# Designing a minibinder for an FBA_2 domain-containing protein

The target is an FBA_2 domain-containing protein from Caenorhabditis tropicalis.

Target sequence: MDPERISLSDINWPDQDLNVFLRSWQEGKTNRNLKLADLRTNSERDVKEVLKGCGGRLMDPRNTKFKFRDSNKWIYGGIHIRRKDGRLAVIQNNGFYYFDENQVVSRRQVEEYVDRWRKWNSEERSNTWYGEMFIVYIF

Starting binder sequence: NESDDDGGLRLIATFEFPDGLKLLFFLYNDNDDRYRVYIFAVDPDGNKELVNVYVFRASSSSSSSSRSRRVIFIFFDLAPEIYREYRRR

This is the structural model for those sequences.
Amino acid sequence: MDPERISLSDINWPDQDLNVFLRSWQEGKTNRNLKLADLRTNSERDVKEVLKGCGGRLMDPRNTKFKFRDSNKWIYGGIHIRRKDGRLAVIQNNGFYYFDENQVVSRRQVEEYVDRWRKWNSEERSNTWYGEMFIVYIF
Amino acid sequence: NESDDDGGLRLIATFEFPDGLKLLFFLYNDNDDRYRVYIFAVDPDGNKELVNVYVFRASSSSSSSSRSRRVIFIFFDLAPEIYREYRRR
């Protein structure tokens, strides 16, 4: 039986190991019952490298929200990836903010999205998006 | 009270299974280039049992990336196996 919730903290795992975790899940090889993963590293990771090959799309929080399972949490925006069977996972960085269904997306959140969108689509190394917390919500 | 024993033992992974069982992985840094991982099973009632201990040693022939990848595979392979063994009892 595979676990449904995983929490990893203060791990000295490079981008490639986090990537393997995500890619293995996408291929249905591991963590088939997974509902939530809280992955925290001991130092910054290149978000684009962590998600390399995952087919991720960075979504706009102003027009994208999903209710997370039977919880009171609504997940706005984030990086959307899909398992081979079509199951959605949404990855968020930089902390946990619980949002209700009618959350007004703040100016700060919009500015963060715009900055991350630029970095996500840039090939210039000076425009690297770094993260230390990868929260994976599986719908 | 401040305790070096408690300060050296760090929760680094939690695996929760659908039936409510949790496996908790604690890292303990020895004074040498050696680390231990203590694994506890916690049932839904909160009863804890130490079910495994693994010892890791640094190898001068191993890259940091290679060691990290091996540790990830070890935890993900171990957790379902330890769960199955625990439930066989």
């Amino acid at each position: 039986m595979d676990p449904e919730r995983i929490s990893l903290s203060d791990i000295n795992w490079p981008d490639q190991d986090l990537n393997v975790f995500l890619r293995s899940w996408q291929e249905g090889k591991t963590n088939r019952n997974l509902k939530l993963a809280d992955l925290r590293t001991n130092s910054e990771r290149d978000v684009k490298e962590v998600l390399k090959g995952c087919g991720g799309r960075l979504m706009d929080p102003r027009n994208t929200k999903f209710k997370f399972r039977d919880s009171n949490k609504w997940i706005y925006g984030g990086i959307h990836i899909r398992r081979k069977d079509g199951r959605l996972a949404v990855i968020q960085n930089n902390g946990f903010y619980y949002f209700d269904e009618n959350q007004v997306v703040s100016r700060r959140q919009v500015e963060e999205y715009v900055d991350r969108w630029r970095k996500w689509n840039s090939e210039e190394r000076s425009n690297t998006w770094y993260g230390e917390m990868f929260i994976v919500y599986i719908f | 009270n401040e305790s070096d024993d408690d300060g050296g033992l760090r929760l680094i992974a939690t695996f929760e299974f659908p039936d409510g069982l949790k496996l908790l992985f604690f890292l303990y840094n020895d004074n040498d280039d050696r680390y231990r991982v203590y694994i506890f099973a916690v049932d839904p009632d909160g009863n804890k049992e130490l079910v495994n201990v693994y010892v890791f040693r640094a190898s001068s022939s191993s890259s940091s990336s290679s060691r990290s990848r091996r540790v990830i595979f070890i935890f993900f392979d171990l957790a379902p196996e330890i769960y199955r063994e625990y439930r066989r009892r």

None of these binders has been made or tested, so every structure and binding effect is a prediction.

1. Problem: What happens when the starting binder, our first reference, has lysine in place of Glu16, glycine in place of Ser68 and threonine in place of Ile72? Solution: The modelled interaction gets weaker. In the reference, binder Glu16 lies against target Arg5, while binder Ser68 and Ile72 meet target Trp13. The variant cannot be placed reliably on the target, so its contacts are unknown. Charge repulsion from lysine and a helix loosened by glycine are only possibilities.

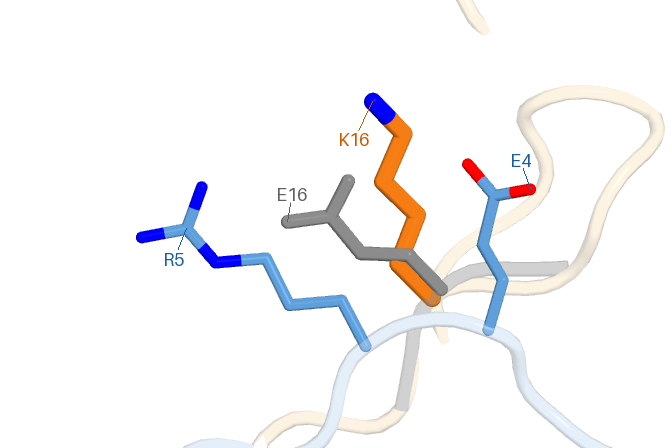
Lysine in place of binder Glu16 near target Glu4 and Arg5, with the old side chain gray, the new one orange and target residues blue. Only one of the repeated predictions is pictured each time, with dashes for its possible hydrogen bonds; the text goes by what most predictions agree on, which may be fewer bonds.

2. Problem: How does the binder fare with valine in place of both Ile12 and Ile72? Solution: Predicted affinity is higher, and this variant becomes the reference. In the binder's first strand, Val12 keeps the backbone hydrogen bond to target Ser9. In its second helix, Val72 still meets target Trp13 but leaves Asp17. Binder Arg10 gains a hydrogen bond to the backbone of target Asp10, while binder Ser68 loses target Trp13. The smaller side chains may let the binder settle differently, but neither can be credited alone.

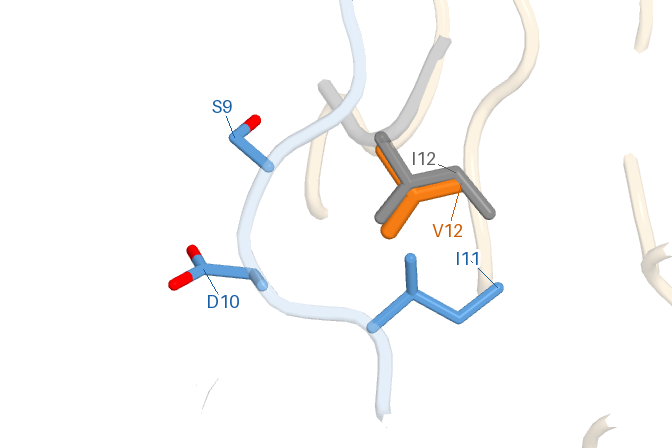
Valine in place of binder Ile12, with target Ser9, Asp10 and Ile11.

3. Problem: What does tyrosine in place of binder Arg10 do? Solution: The modelled interface is about as good as before, and the reference stays. Arginine forms a salt bridge with target Asp10 and hydrogen-bonds to its backbone, whereas tyrosine finds no lasting partner. That pairing seems dispensable, perhaps because water competes for the charged groups.

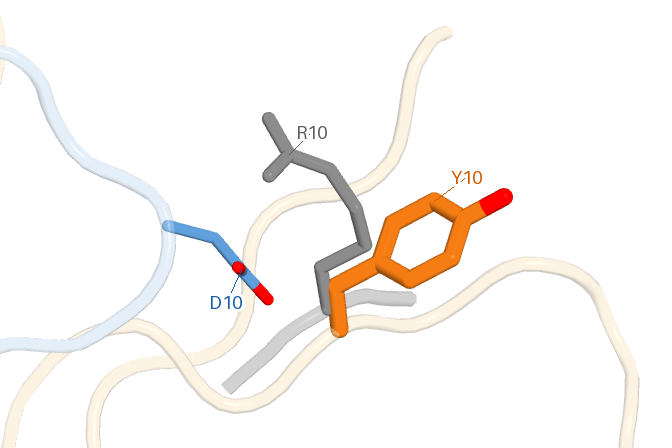
Tyrosine in place of binder Arg10, with target Asp10.

4. Problem: What if the binder has threonine in place of Leu11, leucine in place of Phe15 and tyrosine in place of Ser64? Solution: The modelled interface deteriorates, so the mutations are dropped. Binder Thr11 keeps its backbone bond to target Ser9, and binder Leu15 still meets target Pro3 and Ile6. Position 64 stays unengaged, and binder Arg10 loses its bond to the target backbone. These contacts explain little, though the smaller residues at 11 and 15 offer less hydrophobic surface.

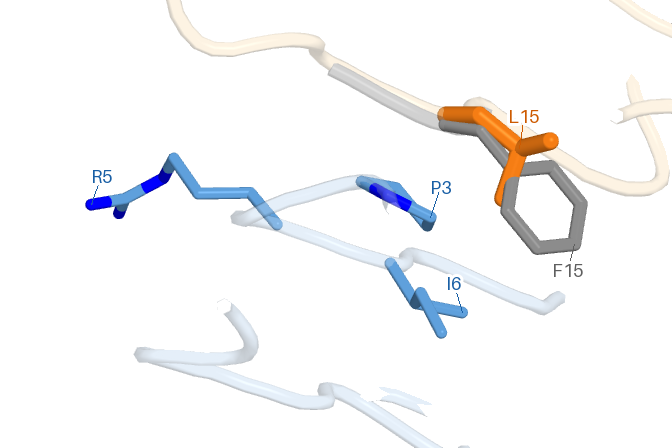
Leucine in place of binder Phe15, with target Pro3, Arg5 and Ile6.

5. Problem: What comes of tyrosine in place of Leu11, leucine in place of Ser68 and lysine in place of Tyr83 in the binder? Solution: Predicted affinity is far lower, and the reference stands. Binder Tyr11 rests against target Ser9 but hydrogen-bonds to the backbone of Ser7 instead. Position 68 trades its bond to target Asn12 for a brush with Asp10 and Ile11. Binder Lys83 only grazes target Met1, where the ring used to sit. Disturbed strand pairing and poorer packing may outweigh binder Arg69's new contacts with target Asn12 and Trp13.

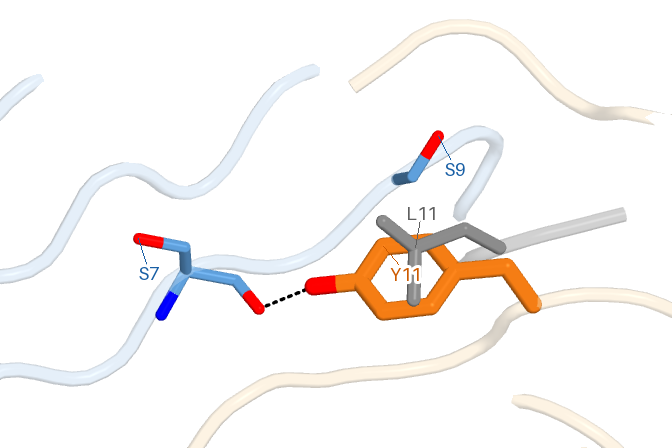
Tyrosine in place of binder Leu11, with target Ser7 and Ser9.

6. Problem: What is the effect of glutamate in place of binder Ser68? Solution: Predicted affinity is essentially unchanged, so serine stays. The hydrogen bond to the backbone of target Asn12 disappears, and the longer side chain leans on target Ile11. Either the new contact compensates or the old bond contributes little.

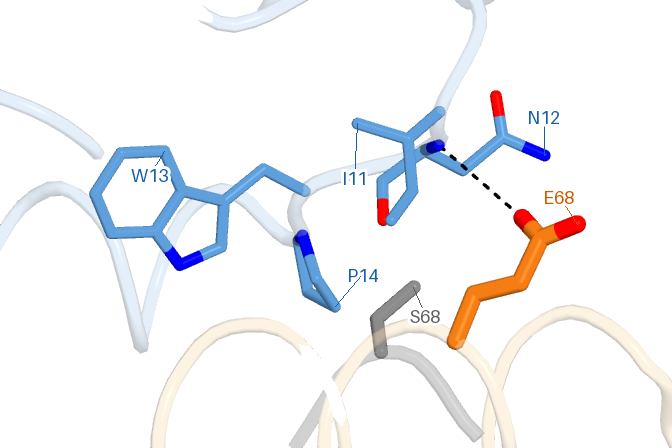
Glutamate in place of binder Ser68, with target Ile11, Asn12, Trp13 and Pro14.

7. Problem: How does the binder respond to lysine in place of Arg10, tryptophan in place of Phe15 and proline in place of Val71? Solution: The modelled interaction gets much weaker, and the variant is set aside. Binder Lys10 keeps the salt bridge to target Asp10 without the backbone bond, and binder Trp15 additionally reaches target Leu8. However, position 71 nearly loses target Ile11, and binder Phe76 leaves target Ile6. Proline may distort the helix, or tryptophan may crowd it away; this variant cannot separate the two.

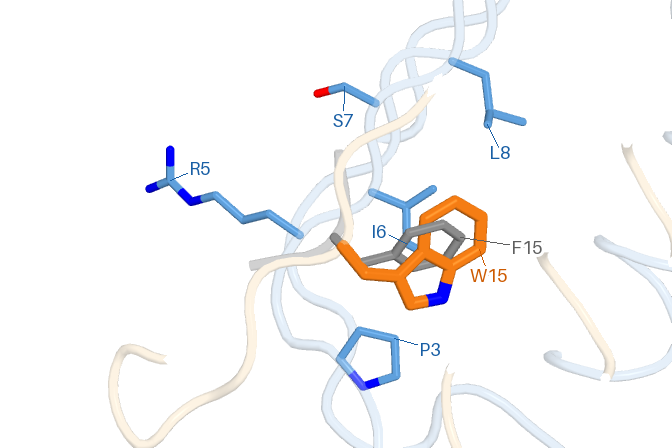
Tryptophan in place of binder Phe15, with target Pro3, Ile6 and Leu8 among the residues drawn.

8. Problem: What happens with tyrosine in place of binder Phe17? Solution: The modelled interface improves, and Tyr17 joins the reference. Both rings lie against target Met1, Asp2 and Pro3, so the contacts do not explain the gain. The added hydroxyl may suit the partly polar end of the target chain, although no new hydrogen bond appears.

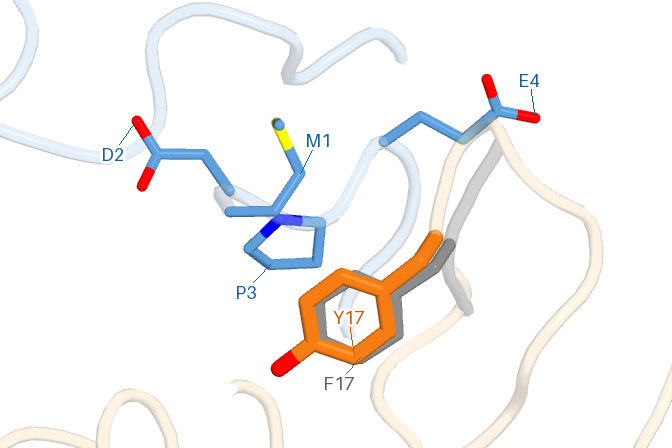
Tyrosine in place of binder Phe17, with target Met1, Asp2, Pro3 and Glu4.

9. Problem: What if the binder carries methionine in place of Tyr17 and arginine in place of Ser68? Solution: Predicted affinity is lower, and neither mutation is kept. Binder Met17 reaches target Met1 and Pro3 but misses Asp2, while binder Arg68 merely skims target Asn12 instead of bonding to it. Target Met1 gains contact with binder Phe15, Ala79 and Pro80, which does not make up the difference. A flexible chain may cover this patch less well than a ring.

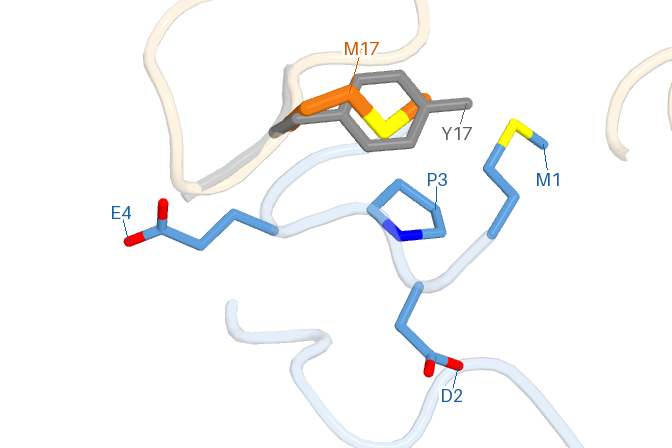
Methionine in place of binder Tyr17, with target Met1 through Glu4.

10. Problem: What about phenylalanine in place of Tyr17 and methionine in place of Ser68 in the binder? Solution: The reference stays, because the modelled interaction gets weaker. The ring still covers target Met1, Asp2 and Pro3, while position 68 swaps its bond to target Asn12 for contact with Ile11. A similar swap is neutral in variant 6, and variant 8 favors tyrosine, so the missing hydroxyl is the likelier cause.

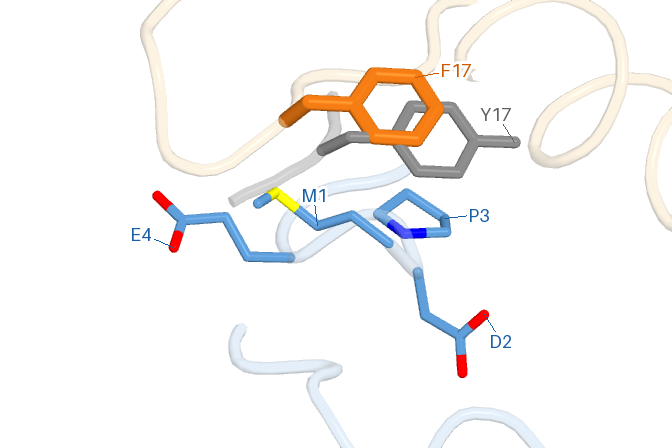
Phenylalanine in place of binder Tyr17, with target Met1 through Glu4.

11. Problem: What follows from arginine in place of Asn29, phenylalanine in place of Tyr35 and asparagine in place of Phe73 in the binder? Solution: Predicted affinity is far higher, and all three mutations enter the reference. None of these positions, in the second strand, third strand and second helix, consistently touches the target just before or after the change. Elsewhere, binder Ser68 gains target Ile11 as binder Val12 loses it, and binder Arg69 settles against target Pro14 and Asp17. The effect looks indirect, perhaps a shift in how the helix sits, and cannot be assigned to any one mutation.

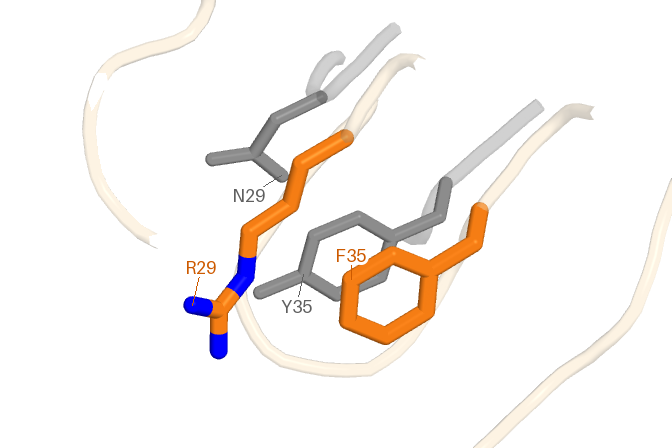
Arginine in place of binder Asn29 and phenylalanine in place of binder Tyr35, with no target residue near enough to draw.

12. Problem: How does the binder do with leucine in place of Arg10, lysine in place of Glu16 and histidine in place of Ser68? Solution: The modelled interface deteriorates sharply, leaving the reference unchanged. Binder Leu10 gives up the salt bridge to target Asp10. Binder Lys16 keeps its backbone pairing but replaces the salt bridge to target Arg5 with neighboring positive charges. Binder His68 still bonds to target Asn12, yet helix contacts with target Leu8 and Ile11 are lost. Since variant 3 tolerates losing Arg10, the charge reversal is a plausible, unproven cause.

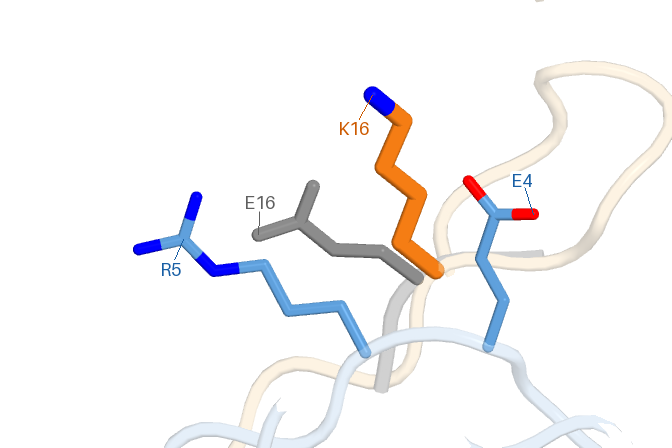
Lysine in place of binder Glu16, with target Glu4 and Arg5.

13. Problem: What does valine in place of binder Phe15 do? Solution: This single mutation makes the modelled interaction much weaker, and phenylalanine is retained. The ring spans target Pro3 and Ile6, whereas valine reaches only Pro3. Binder Phe75 moves from target Leu8 to Ile6, possibly toward the gap. Valine appears too short to fill this hydrophobic site.

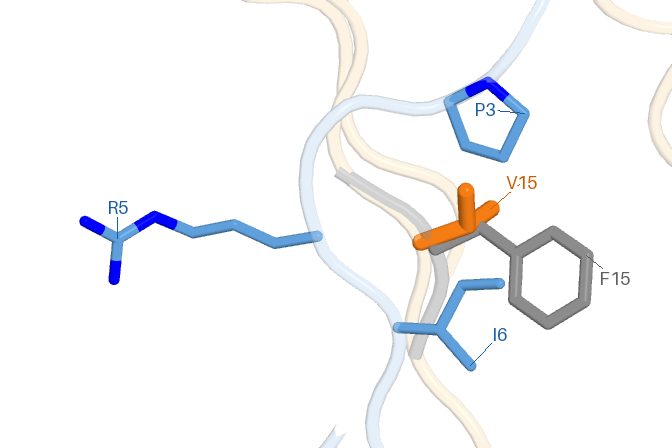
Valine in place of binder Phe15, with target Pro3, Arg5 and Ile6.

14. Problem: What is the result of isoleucine in place of binder Tyr17? Solution: Predicted affinity is far lower, so tyrosine remains. Isoleucine holds target Met1 but loses Asp2 and Pro3. Target Met1 shifts from binder Pro18 to Ala79 and Pro80, and binder Ser68 loses both target Ile11 and its bond to Asn12. A compact, branched side chain seems a poor substitute for a broad ring here.

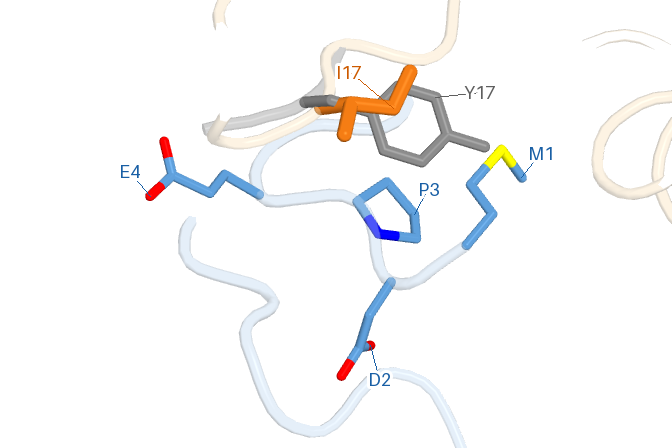
Isoleucine in place of binder Tyr17, with target Met1 through Glu4.

15. Problem: What happens with threonine in place of binder Asp33? Solution: The modelled interaction stays about the same, and the mutation is not carried forward. Neither side chain at this loop position engages the target consistently, which probably explains why removing the charge matters so little.

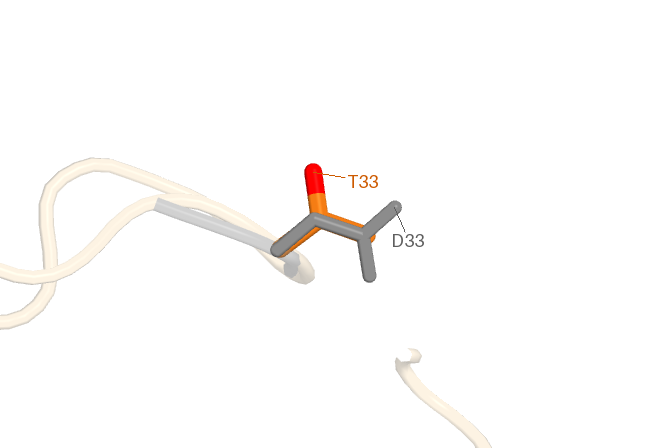
Threonine in place of binder Asp33, with no target residue near enough to draw.

16. Problem: What if the binder has alanine in place of Ser65, glutamate in place of Ser68 and alanine in place of Val72? Solution: The modelled interface deteriorates, and the reference holds. Position 65 loses a faint contact with target Asn12, while binder Glu68 keeps serine's contacts. Binder Ala72 still meets target Trp13 but no longer Ile11, which binder Phe75 now touches. With glutamate neutral in variant 6, thinner hydrophobic packing at position 72 is a reasonable guess.

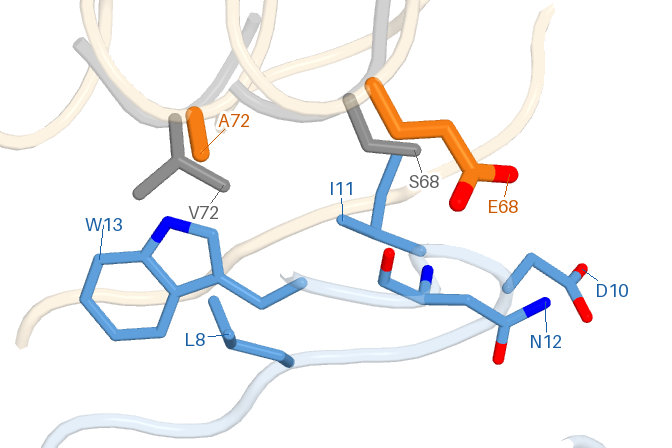
Glutamate in place of binder Ser68 and alanine in place of binder Val72, with target Leu8 and Asp10 through Trp13.

The best design overall is variant 11, with a predicted affinity far higher than the starting binder's and a confidently modelled interface. Its new residues are Val12, Tyr17, Arg29, Phe35, Val72 and Asn73.

Final binder sequence: NESDDDGGLRLVATFEYPDGLKLLFFLYRDNDDRFRVYIFAVDPDGNKELVNVYVFRASSSSSSSSRSRRVVNIFFDLAPEIYREYRRR

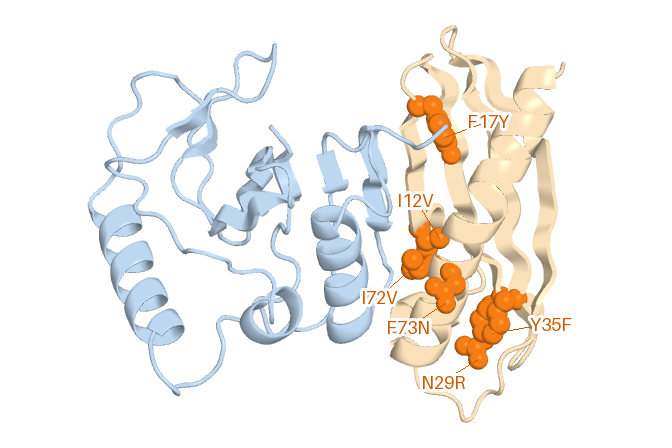
The final complex, with the target pale blue, the binder pale orange and side chains that differ from the start as orange spheres.

The predictions favor a binder whose first strand pairs with the target backbone, using positions 12, 14 and 16 against target Ser9, Ser7, Arg5 and Glu4. The clearest side-chain preferences are aromatic: phenylalanine at binder position 15 across target Pro3 and Ile6, and tyrosine at 17 over target Met1 through Pro3. Glutamate at 16 complements target Arg5, though that evidence comes only from combined mutations.

They also favor a helix with a hydrophobic face. Binder Val71 and Val72 cover target Ile11 and Trp13, binder Phe75 and Phe76 cover target Leu8, Ile6 and Phe21, and binder Tyr83 meets target Met1. Binder Arg69 adds a salt bridge to target Asp17. Away from direct contact, binder Arg29, Phe35 and Asn73 are favored as a set, while positions 10, 33 and 68 each tolerate the one substitution tried alone.

For high predicted affinity, avoid replacing the rings at binder positions 15 and 17 with small, branched side chains. Less certainly, avoid lysine at 16 or 83, glycine or proline in the contacting stretch of the helix, and alanine or threonine at 72.